# Designing a minibinder against an Ignisphaera DUF2299 protein

The target is a DUF2299 domain-containing protein from Ignisphaera.

Target sequence: MFEEEFIGVEWVKKVEELLKGFGARFEAEESVRIHVGDVIVEVSESGGGFAIALSIEIPKSLSLEDVDRCANAYRDMLKLLVKSGTEPSYELDTSIGYTFLRATIELKDVSEVLDLLRKMLS

Starting binder: MAERILKIIDEAAEAVKKLYKIFRKILKKIKKKKKKKDDDDDEEEEEIEELIDEALRIFFITLLFIVWYFFRFLLKIKNNQ

A model of the two together, with the target as the first chain:
């Protein structure tokens, strides 16, 4: 049990080491959440492998300032996806009660996670 | 090729902002004309404001969806070279 929990921490440490090398802003617990401007890039375990999810929040109130900020975050998310060279699954939630736009990339192992993060952050 | 797509993404984001601002001006103008009919119904005015806000939000989200559609098309062209 203790060794299984330690193994989960190993991939987080590898991702943290990479992110520190880039000077990235992140929080790391059971997953790693990276802040690229207003884009949230989250690395997590998924189905025996890993997932990287890029997301932006669409504010409920869309003042002119909020629209500019949201459009710029969306622009930045699309640019990160171009750098990744992947075709993510993409959800655009159009209901009034839902405010998230998320692109998800499924990966097999931590090596693929590190490679993709290098592409996006470089 | 990747540099060209990044520039197109910049232009699309600016177009979203411009189209949103135009649509917002149109809706605000329509509200202003209705208020000049001079009903003292403050409750009706609040309902109209809420409808306008919802329409603006739906319009903005729709613009992002349209951009996503063209983004996928551009990526297919890039991958096919």
């Amino acid at each position: 049990m203790f060794e299984e929990e330690f193994i989960g921490v190993e991939w987080v440490k590898k991702v943290e080491e990479l992110l520190k090398g880039f000077g990235a802003r992140f929080e790391a617990e059971e997953s790693v959440r990276i802040h690229v401007g207003d884009v949230i890039v989250e690395v997590s375990e998924s189905g025996g492998g890993f997932a990287i999810a890029l997301s932006i929040e669409i504010p409920k109130s869309l003042s002119l300032e909020d629209v500019d900020r949201c459009a710029n975050a969306y622009r930045d998310m699309l640019k990160l996806l171009v750098k990744s060279g992947t075709e993510p699954s993409y959800e655009l939630d159009t209901s009034i009660g839902y405010t998230f736009l998320r692109a998800t990339i499924e990966l097999k192992d931590v090596s693929e996670v590190l490679d993709l993060l290098r592409k996006m952050l470089s | 090729m990747a540099e060209r797509i990044l520039k197109i993404i910049d232009e699309a984001a600016e177009a979203v902002k411009k189209l949103y601002k135009i649509f917002r001006k149109i809706l605000k103008k329509i509200k202003k004309k209705k208020k000049k009919k001079d009903d003292d119904d403050d409750e009706e005015e609040e309902e109209i404001e809420e409808l306008i806000d919802e329409a603006l939000r739906i319009f903005f989200i729709t613009l992002l969806f349209i951009v996503w559609y063209f983004f996928r098309f551009l990526l297919k062209i890039k991958n096919n070279q």

All structures and binding effects described here come from computer prediction, not from measurements at the bench.

## Candidate 1

The starting binder is the first template, meaning the best design so far. What does L6D+I9Y+W68I do to it?

Result: Predicted affinity is far lower, and the binder has no reliable placement. In the template, Leu6 and Ile9 of helix 1 together cover target Arg75, Leu78, Lys79 and Val82, while Trp68 of helix 2 lies against target Leu78 and Tyr90. Adding a charge, enlarging one side chain and shrinking another could each disturb this packing.

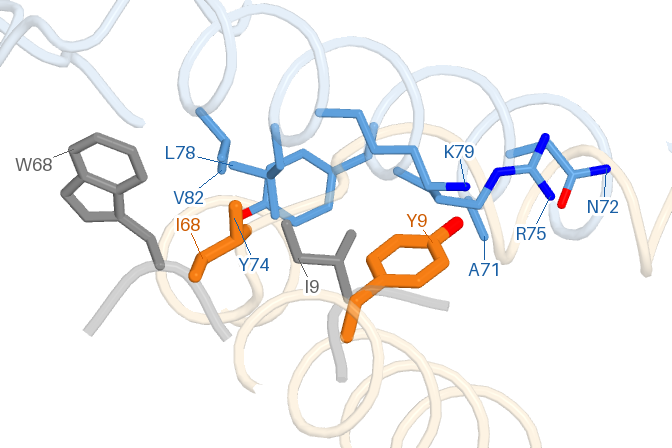
W68I and I9Y overlaid on the template's pose near target Tyr74, Arg75 and Leu78, with old side chains gray, new ones orange and target residues blue. These views use one predicted model apiece and draw its polar contacts as dashes; the discussion ignores those that don't recur across predictions.

## Candidate 2

How does the template respond to D10A+L64M+F65V?

Result: Computed binding goes down sharply, leaving no trustworthy complex. Alanine cannot keep the salt bridge from binder Asp10 to target Lys79. The other mutations reshape side chains that touch target Tyr74 and Leu92, so the damage cannot be assigned to one position.

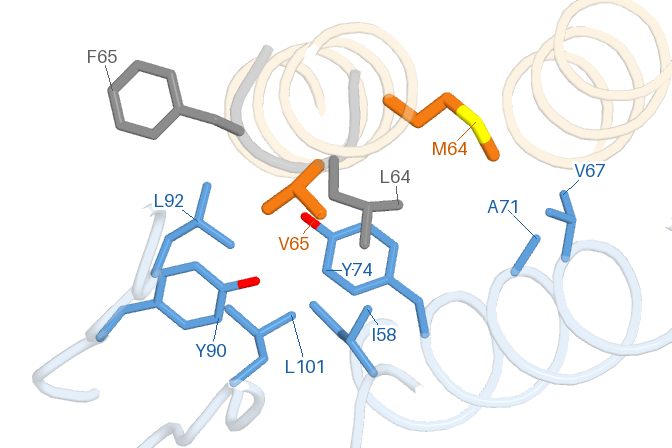
L64M and F65V overlaid on the template's pose beside target Tyr74, Tyr90 and Leu92.

## Candidate 3

What follows from A13G+K21T+L64H?

Result: The modelled interface deteriorates severely, and docking becomes uncertain. Threonine gives up binder Lys21's salt bridge to target Asp68, and histidine brings a polar ring to target Tyr74. Glycine, opposite target Arg75, may also loosen helix 1.

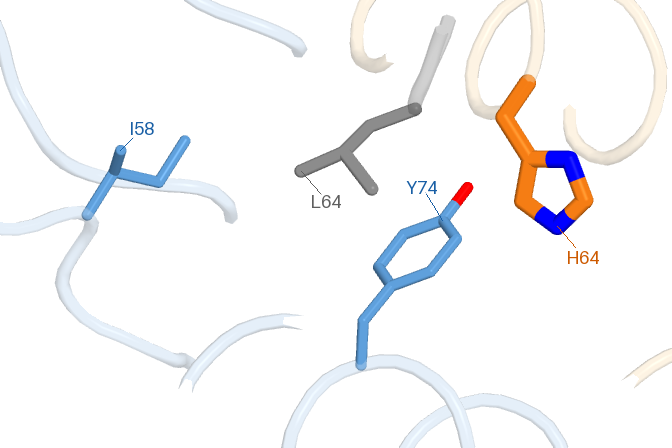
L64H overlaid on the template's pose with target Ile58 and Tyr74.

## Candidate 4

What is the effect of R57H+W68F?

Result: Predicted affinity is lower. Binder Arg57 hydrogen-bonds to the target backbone at Ile58, Pro59 and Lys60, whereas the shorter histidine keeps only the Pro59 bond. Binder Phe68 retains the tryptophan's partners and also packs against target Tyr74, Met77 and Leu101. Either mutation could be responsible, and touching more residues evidently does not guarantee a gain.

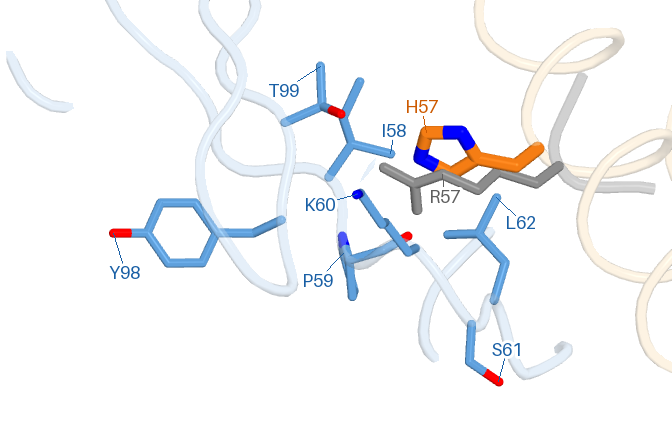
R57H beside target Ile58, Pro59, Lys60 and Leu62.

## Candidate 5

How does D10W+F60L+W68E fare?

Result: Computed binding goes down steeply, with no dependable pose. The binder loses its charged partner for target Lys79 and the ring that sits among target Ile58, Leu62, Val67 and Cys70. Glutamate is probably also a poor match for target Leu78 and Tyr90, since burying an unpaired charge is costly.

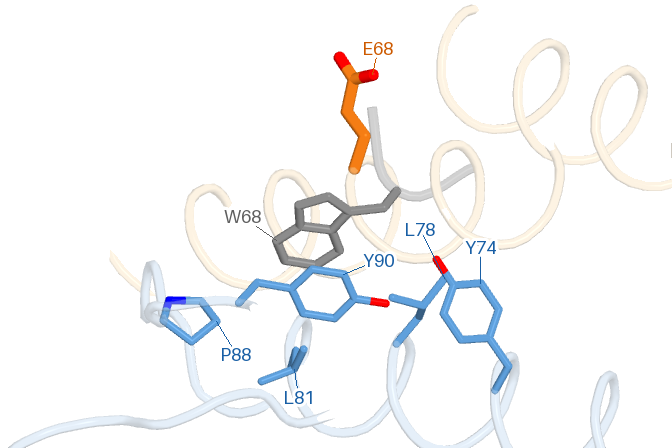
W68E overlaid on the template's pose near target Tyr74, Leu78 and Tyr90.

## Candidate 6

What happens with D10Y+F71L+K78M?

Result: Predicted affinity is much lower, and the binder's position is unresolved. Binder Lys78 only grazes target Val82. Likelier causes are the missing salt bridge to target Lys79 and the replacement of binder Phe71, whose ring spans target Leu78, Leu81 and Val82.

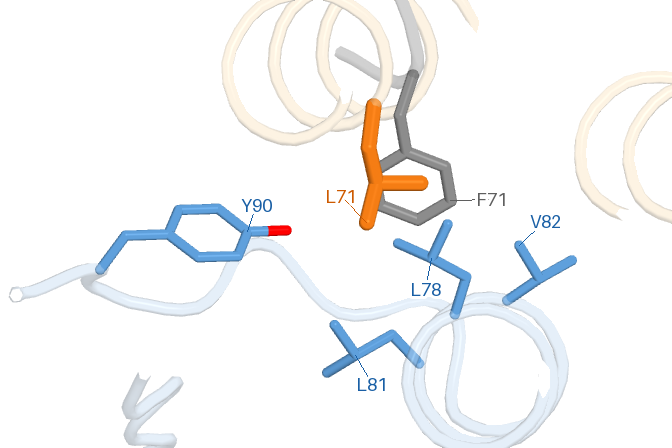
F71L with target Leu78, Leu81 and Val82.

## Candidate 7

Where does I9W+Y20F+F60Y lead?

Result: The modelled interface deteriorates so badly that no convincing pose remains. Tryptophan may crowd binder Ile9's place against the target helix. Meanwhile, binder Tyr20, hydrogen-bonded to the target's Leu62 backbone, loses its hydroxyl, and position 60 gains one in nonpolar surroundings.

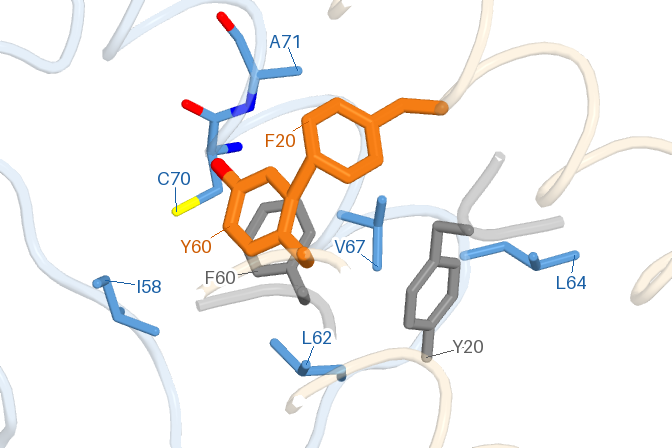
F60Y and Y20F among target Ile58, Leu62, Leu64 and Val67.

## Candidate 8

What does D10Q+F71W change?

Result: Computed binding goes down heavily, without a reliable arrangement of the chains. Glutamine can hydrogen-bond but offers target Lys79 no countercharge. Tryptophan stays hydrophobic, yet may be too broad for binder Phe71's site on target Leu78, Leu81 and Val82.

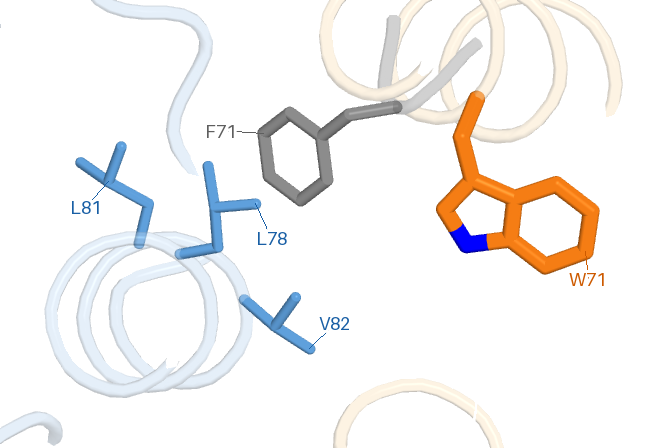
F71W overlaid on the template's pose against target Leu78, Leu81 and Val82.

## Candidate 9

How does R57F+W68Y+K78Y compare with the template?

Result: Predicted affinity is about the same, so the template stays. Binder Phe57 trades backbone hydrogen bonds for packing along target Ile58, Pro59, Lys60 and Thr99. Binder Tyr68 bonds to the target's Pro88 backbone, and binder Arg72 pairs with target Glu87. However, binder Phe71 leaves target Leu81, and binder Tyr78 finds no lasting partner. Gains and losses plausibly cancel.

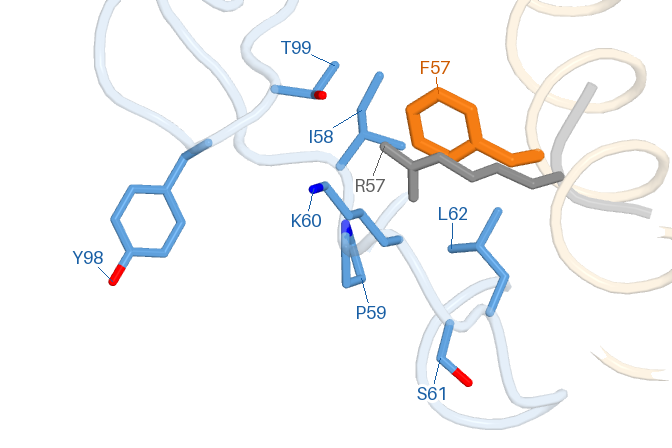
R57F beside target Ile58, Pro59, Lys60 and Thr99.

## Candidate 10

What comes of L6M+L75M?

Result: The modelled interface improves, and this candidate becomes the template. Binder Met6 keeps target Lys79 and Val82 and extends to Lys83. Binder Met75 settles against target Val82, which leucine only brushed, and binder Tyr20 adds packing with target Leu62. Methionine's longer, flexible chain seems to suit this end of the target helix, although neither mutation is tested alone.

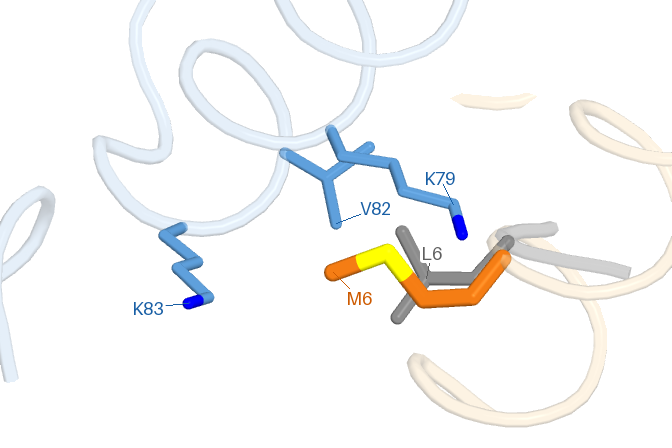
L6M with target Lys79, Val82 and Lys83.

## Candidate 11

With both methionines carried forward, what does F60Y+K78D do?

Result: Computed binding goes down. Binder Tyr60 keeps the phenylalanine's neighbours and adds hydrogen bonds to the target backbone at Val67 and Ala71, while binder Asp78 makes no persistent contact. These contacts do not explain the loss, though stripping water from the new hydroxyl may cost more than its bonds repay.

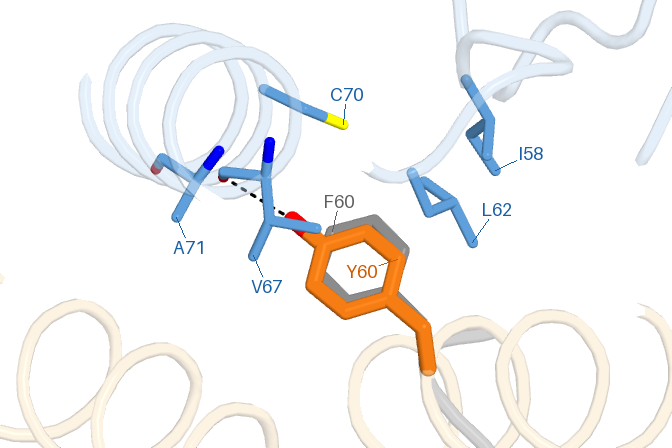
F60Y among target Ile58, Leu62, Val67, Cys70 and Ala71.

## Candidate 12

How does the binder respond to I9T+L64F?

Result: Predicted affinity is far lower, and no credible pose emerges. Small, polar threonine may poorly replace binder Ile9 against target Leu78 and the carbon stems of Arg75 and Lys79. Phenylalanine also adds bulk where binder Leu64 meets target Tyr74 and Leu101.

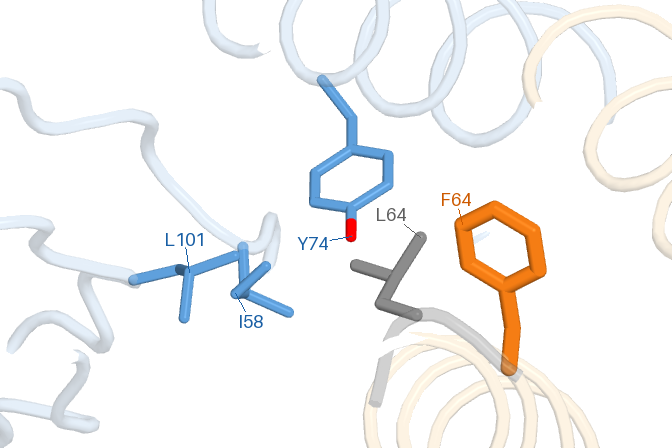
L64F near target Ile58, Tyr74 and Leu101.

## Candidate 13

What is the outcome of L64A+V67N?

Result: The modelled interface deteriorates drastically, and the binder cannot be placed with confidence. Binder Leu64 and Val67 both rest on target Tyr74. Shortening one and making the other polar probably removes much of that ring's hydrophobic cover.

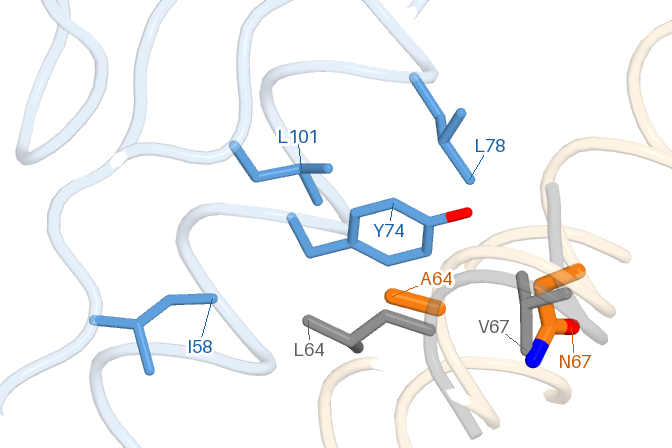
L64A and V67N around target Tyr74, Leu78 and Leu101.

## Candidate 14

What does V67Y+M75F bring?

Result: Computed binding goes down. Binder Tyr67 keeps target Tyr74 and reaches Leu78, but binder Phe75 abandons target Val82 for the loop of Gly85, Thr86 and Glu87. Exchanging a nonpolar partner for a more polar loop may be unfavorable, though the extra bulk at position 67 could also matter.

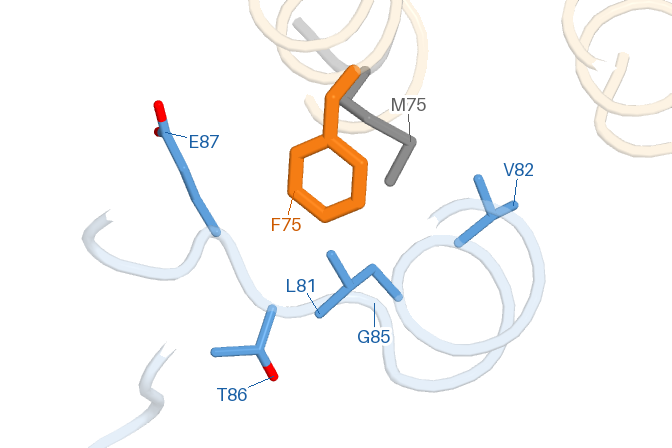
M75F near target Val82, Gly85, Thr86 and Glu87.

## Candidate 15

How does A13I+R57H+F65N fare?

Result: Predicted affinity is higher, making this the new template. Binder Ile13 reaches target Ala71 and Tyr74 as well as Arg75, alanine's only partner. Binder His57 keeps the backbone bond to target Pro59, drops the one to Lys60, and gains packing with Ile58 and a hydrogen bond to Thr99. Binder Asn65 replaces packing against target Tyr90 and Leu92 with a hydrogen bond to Tyr90.

Elsewhere, binder Ile61 gains target Thr99 and Leu101, and binder Trp68 gains target Ala103, although binder Tyr20 and Trp68 lose hydrogen bonds. Fuller packing may explain the improvement, but no mutation earns sole credit, especially as R57H also appears in the less favorable candidate 4.

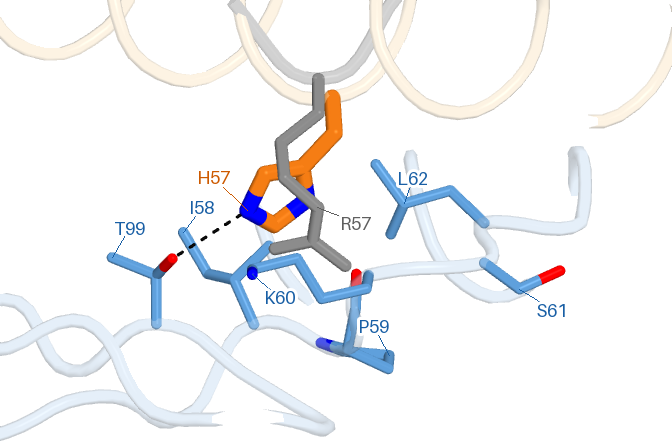
R57H with target Ile58, Pro59, Lys60 and Thr99.

## Candidate 16

On this updated template, what does L27I+K76R change?

Result: Computed binding is essentially unchanged, and the mutations are not kept. Binder position 27 has no regular target partner before or after. Binder Arg76 forms a salt bridge with target Glu87, which lysine scarcely reached, but such a pair may add little where water competes for both charges.

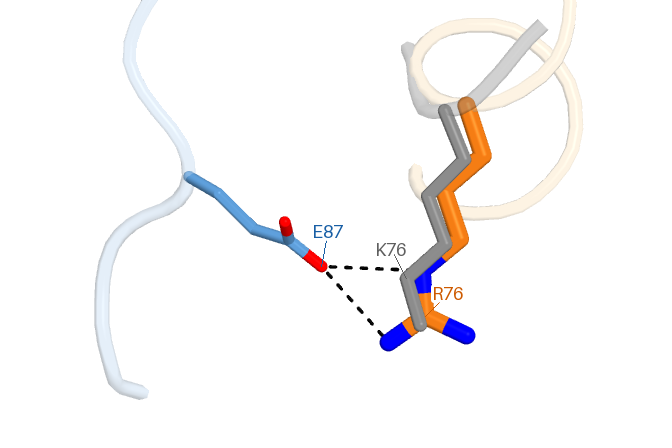
K76R beside target Glu87.

## Candidate 17

What follows from I13A+Y20I?

Result: The modelled interface deteriorates. Back as alanine, binder position 13 loses target Ala71 and Tyr74, while binder Ile20 still touches target Val67. Binder Lys21 loses its salt bridge and binder His57 loses target Ile58 and Pro59, which new polar contacts from binder Arg24 and Arg72 apparently cannot offset. This supports a role for Ile13, though Y20I may share the blame.

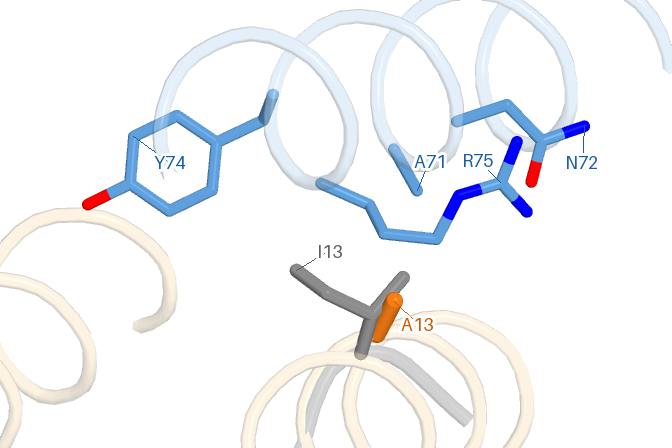
I13A facing target Ala71, Tyr74 and Arg75.

## Candidate 18

What happens with K17R+F60K?

Result: Predicted affinity is much lower. Binder Lys60 bonds to the target's Pro59 backbone and gives up all the phenylalanine's hydrophobic packing, the likeliest cause. Binder Arg17 pairs with target Asp68, but binder Lys21 loses that same partner, and the hydrogen bond to target Asn72 disappears.

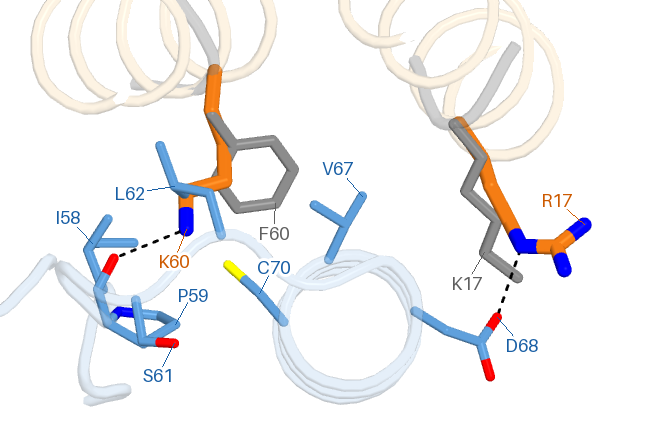
F60K and K17R near target Pro59, Leu62, Val67 and Asp68.

## Candidate 19

How does D10E+R24F+L64F compare with the template?

Result: Computed binding goes down. Binder Glu10 preserves the salt bridge to target Lys79, and binder Phe24 touches target Leu64 as arginine did. Binder Phe64 adds target Ile58 and Ala71, while binder Ile61 loses target Leu101. Crowding by the ring would also fit candidate 12, but the contacts leave the cause open.

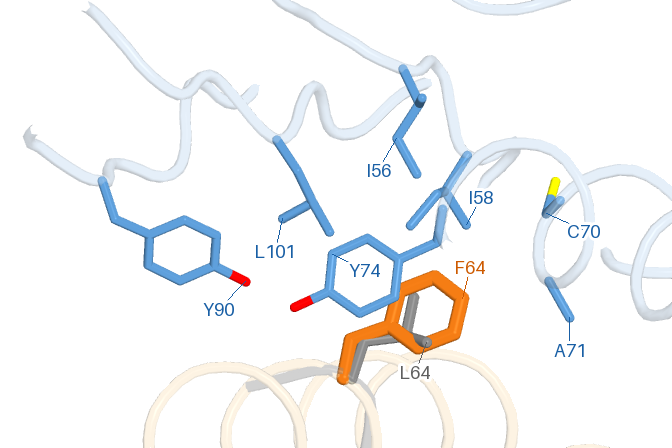
L64F among target Ile58, Ala71, Tyr74 and Leu101.

## The best design and what the target wants

The best design overall is candidate 15, which carries L6M+A13I+R57H+F65N+L75M relative to the start and has a confidently predicted interface.

Final binder: MAERIMKIIDEAIEAVKKLYKIFRKILKKIKKKKKKKDDDDDEEEEEIEELIDEALHIFFITLLNIVWYFFRFLMKIKNNQ

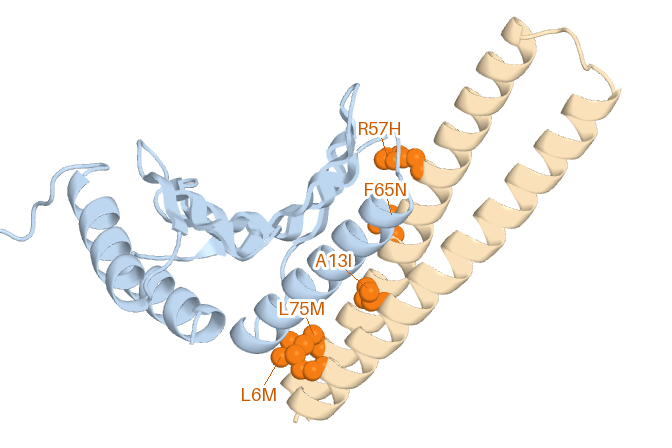
The whole final complex, with the target pale blue, the binder pale orange and side chains that differ from the start as orange spheres.

The predictions favor a hydrophobic stripe along binder helix 2. Phe60 sits among target Ile58, Leu62, Val67 and Cys70, binder Leu64 and Val67 cover target Tyr74, and binder Trp68 and Phe71 lie over target Leu78 and Leu81. On helix 1, the favored design has branched nonpolar side chains at positions 9 and 13, and flexible methionines at binder positions 6 and 75 flank target Val82.

Around this core, the predictions favor matched polar groups: an acid at binder position 10 for target Lys79, and lysine at 21 for target Asp68. Binder position 57 accommodates arginine, histidine or phenylalanine depending on accompanying mutations, and position 65 can offer a hydrogen bond to target Tyr90.

The predictions disfavor charges at binder positions 6, 60 and 68, small or polar replacements at 9, 64 and 67, and added bulk at 9, 60, 64, 67 and 71. Because every candidate combines mutations, these preferences remain inferences. Together they point to nonpolar side chains sized to their sites, with extra hydrogen bonds or salt bridges giving no assurance of higher predicted affinity.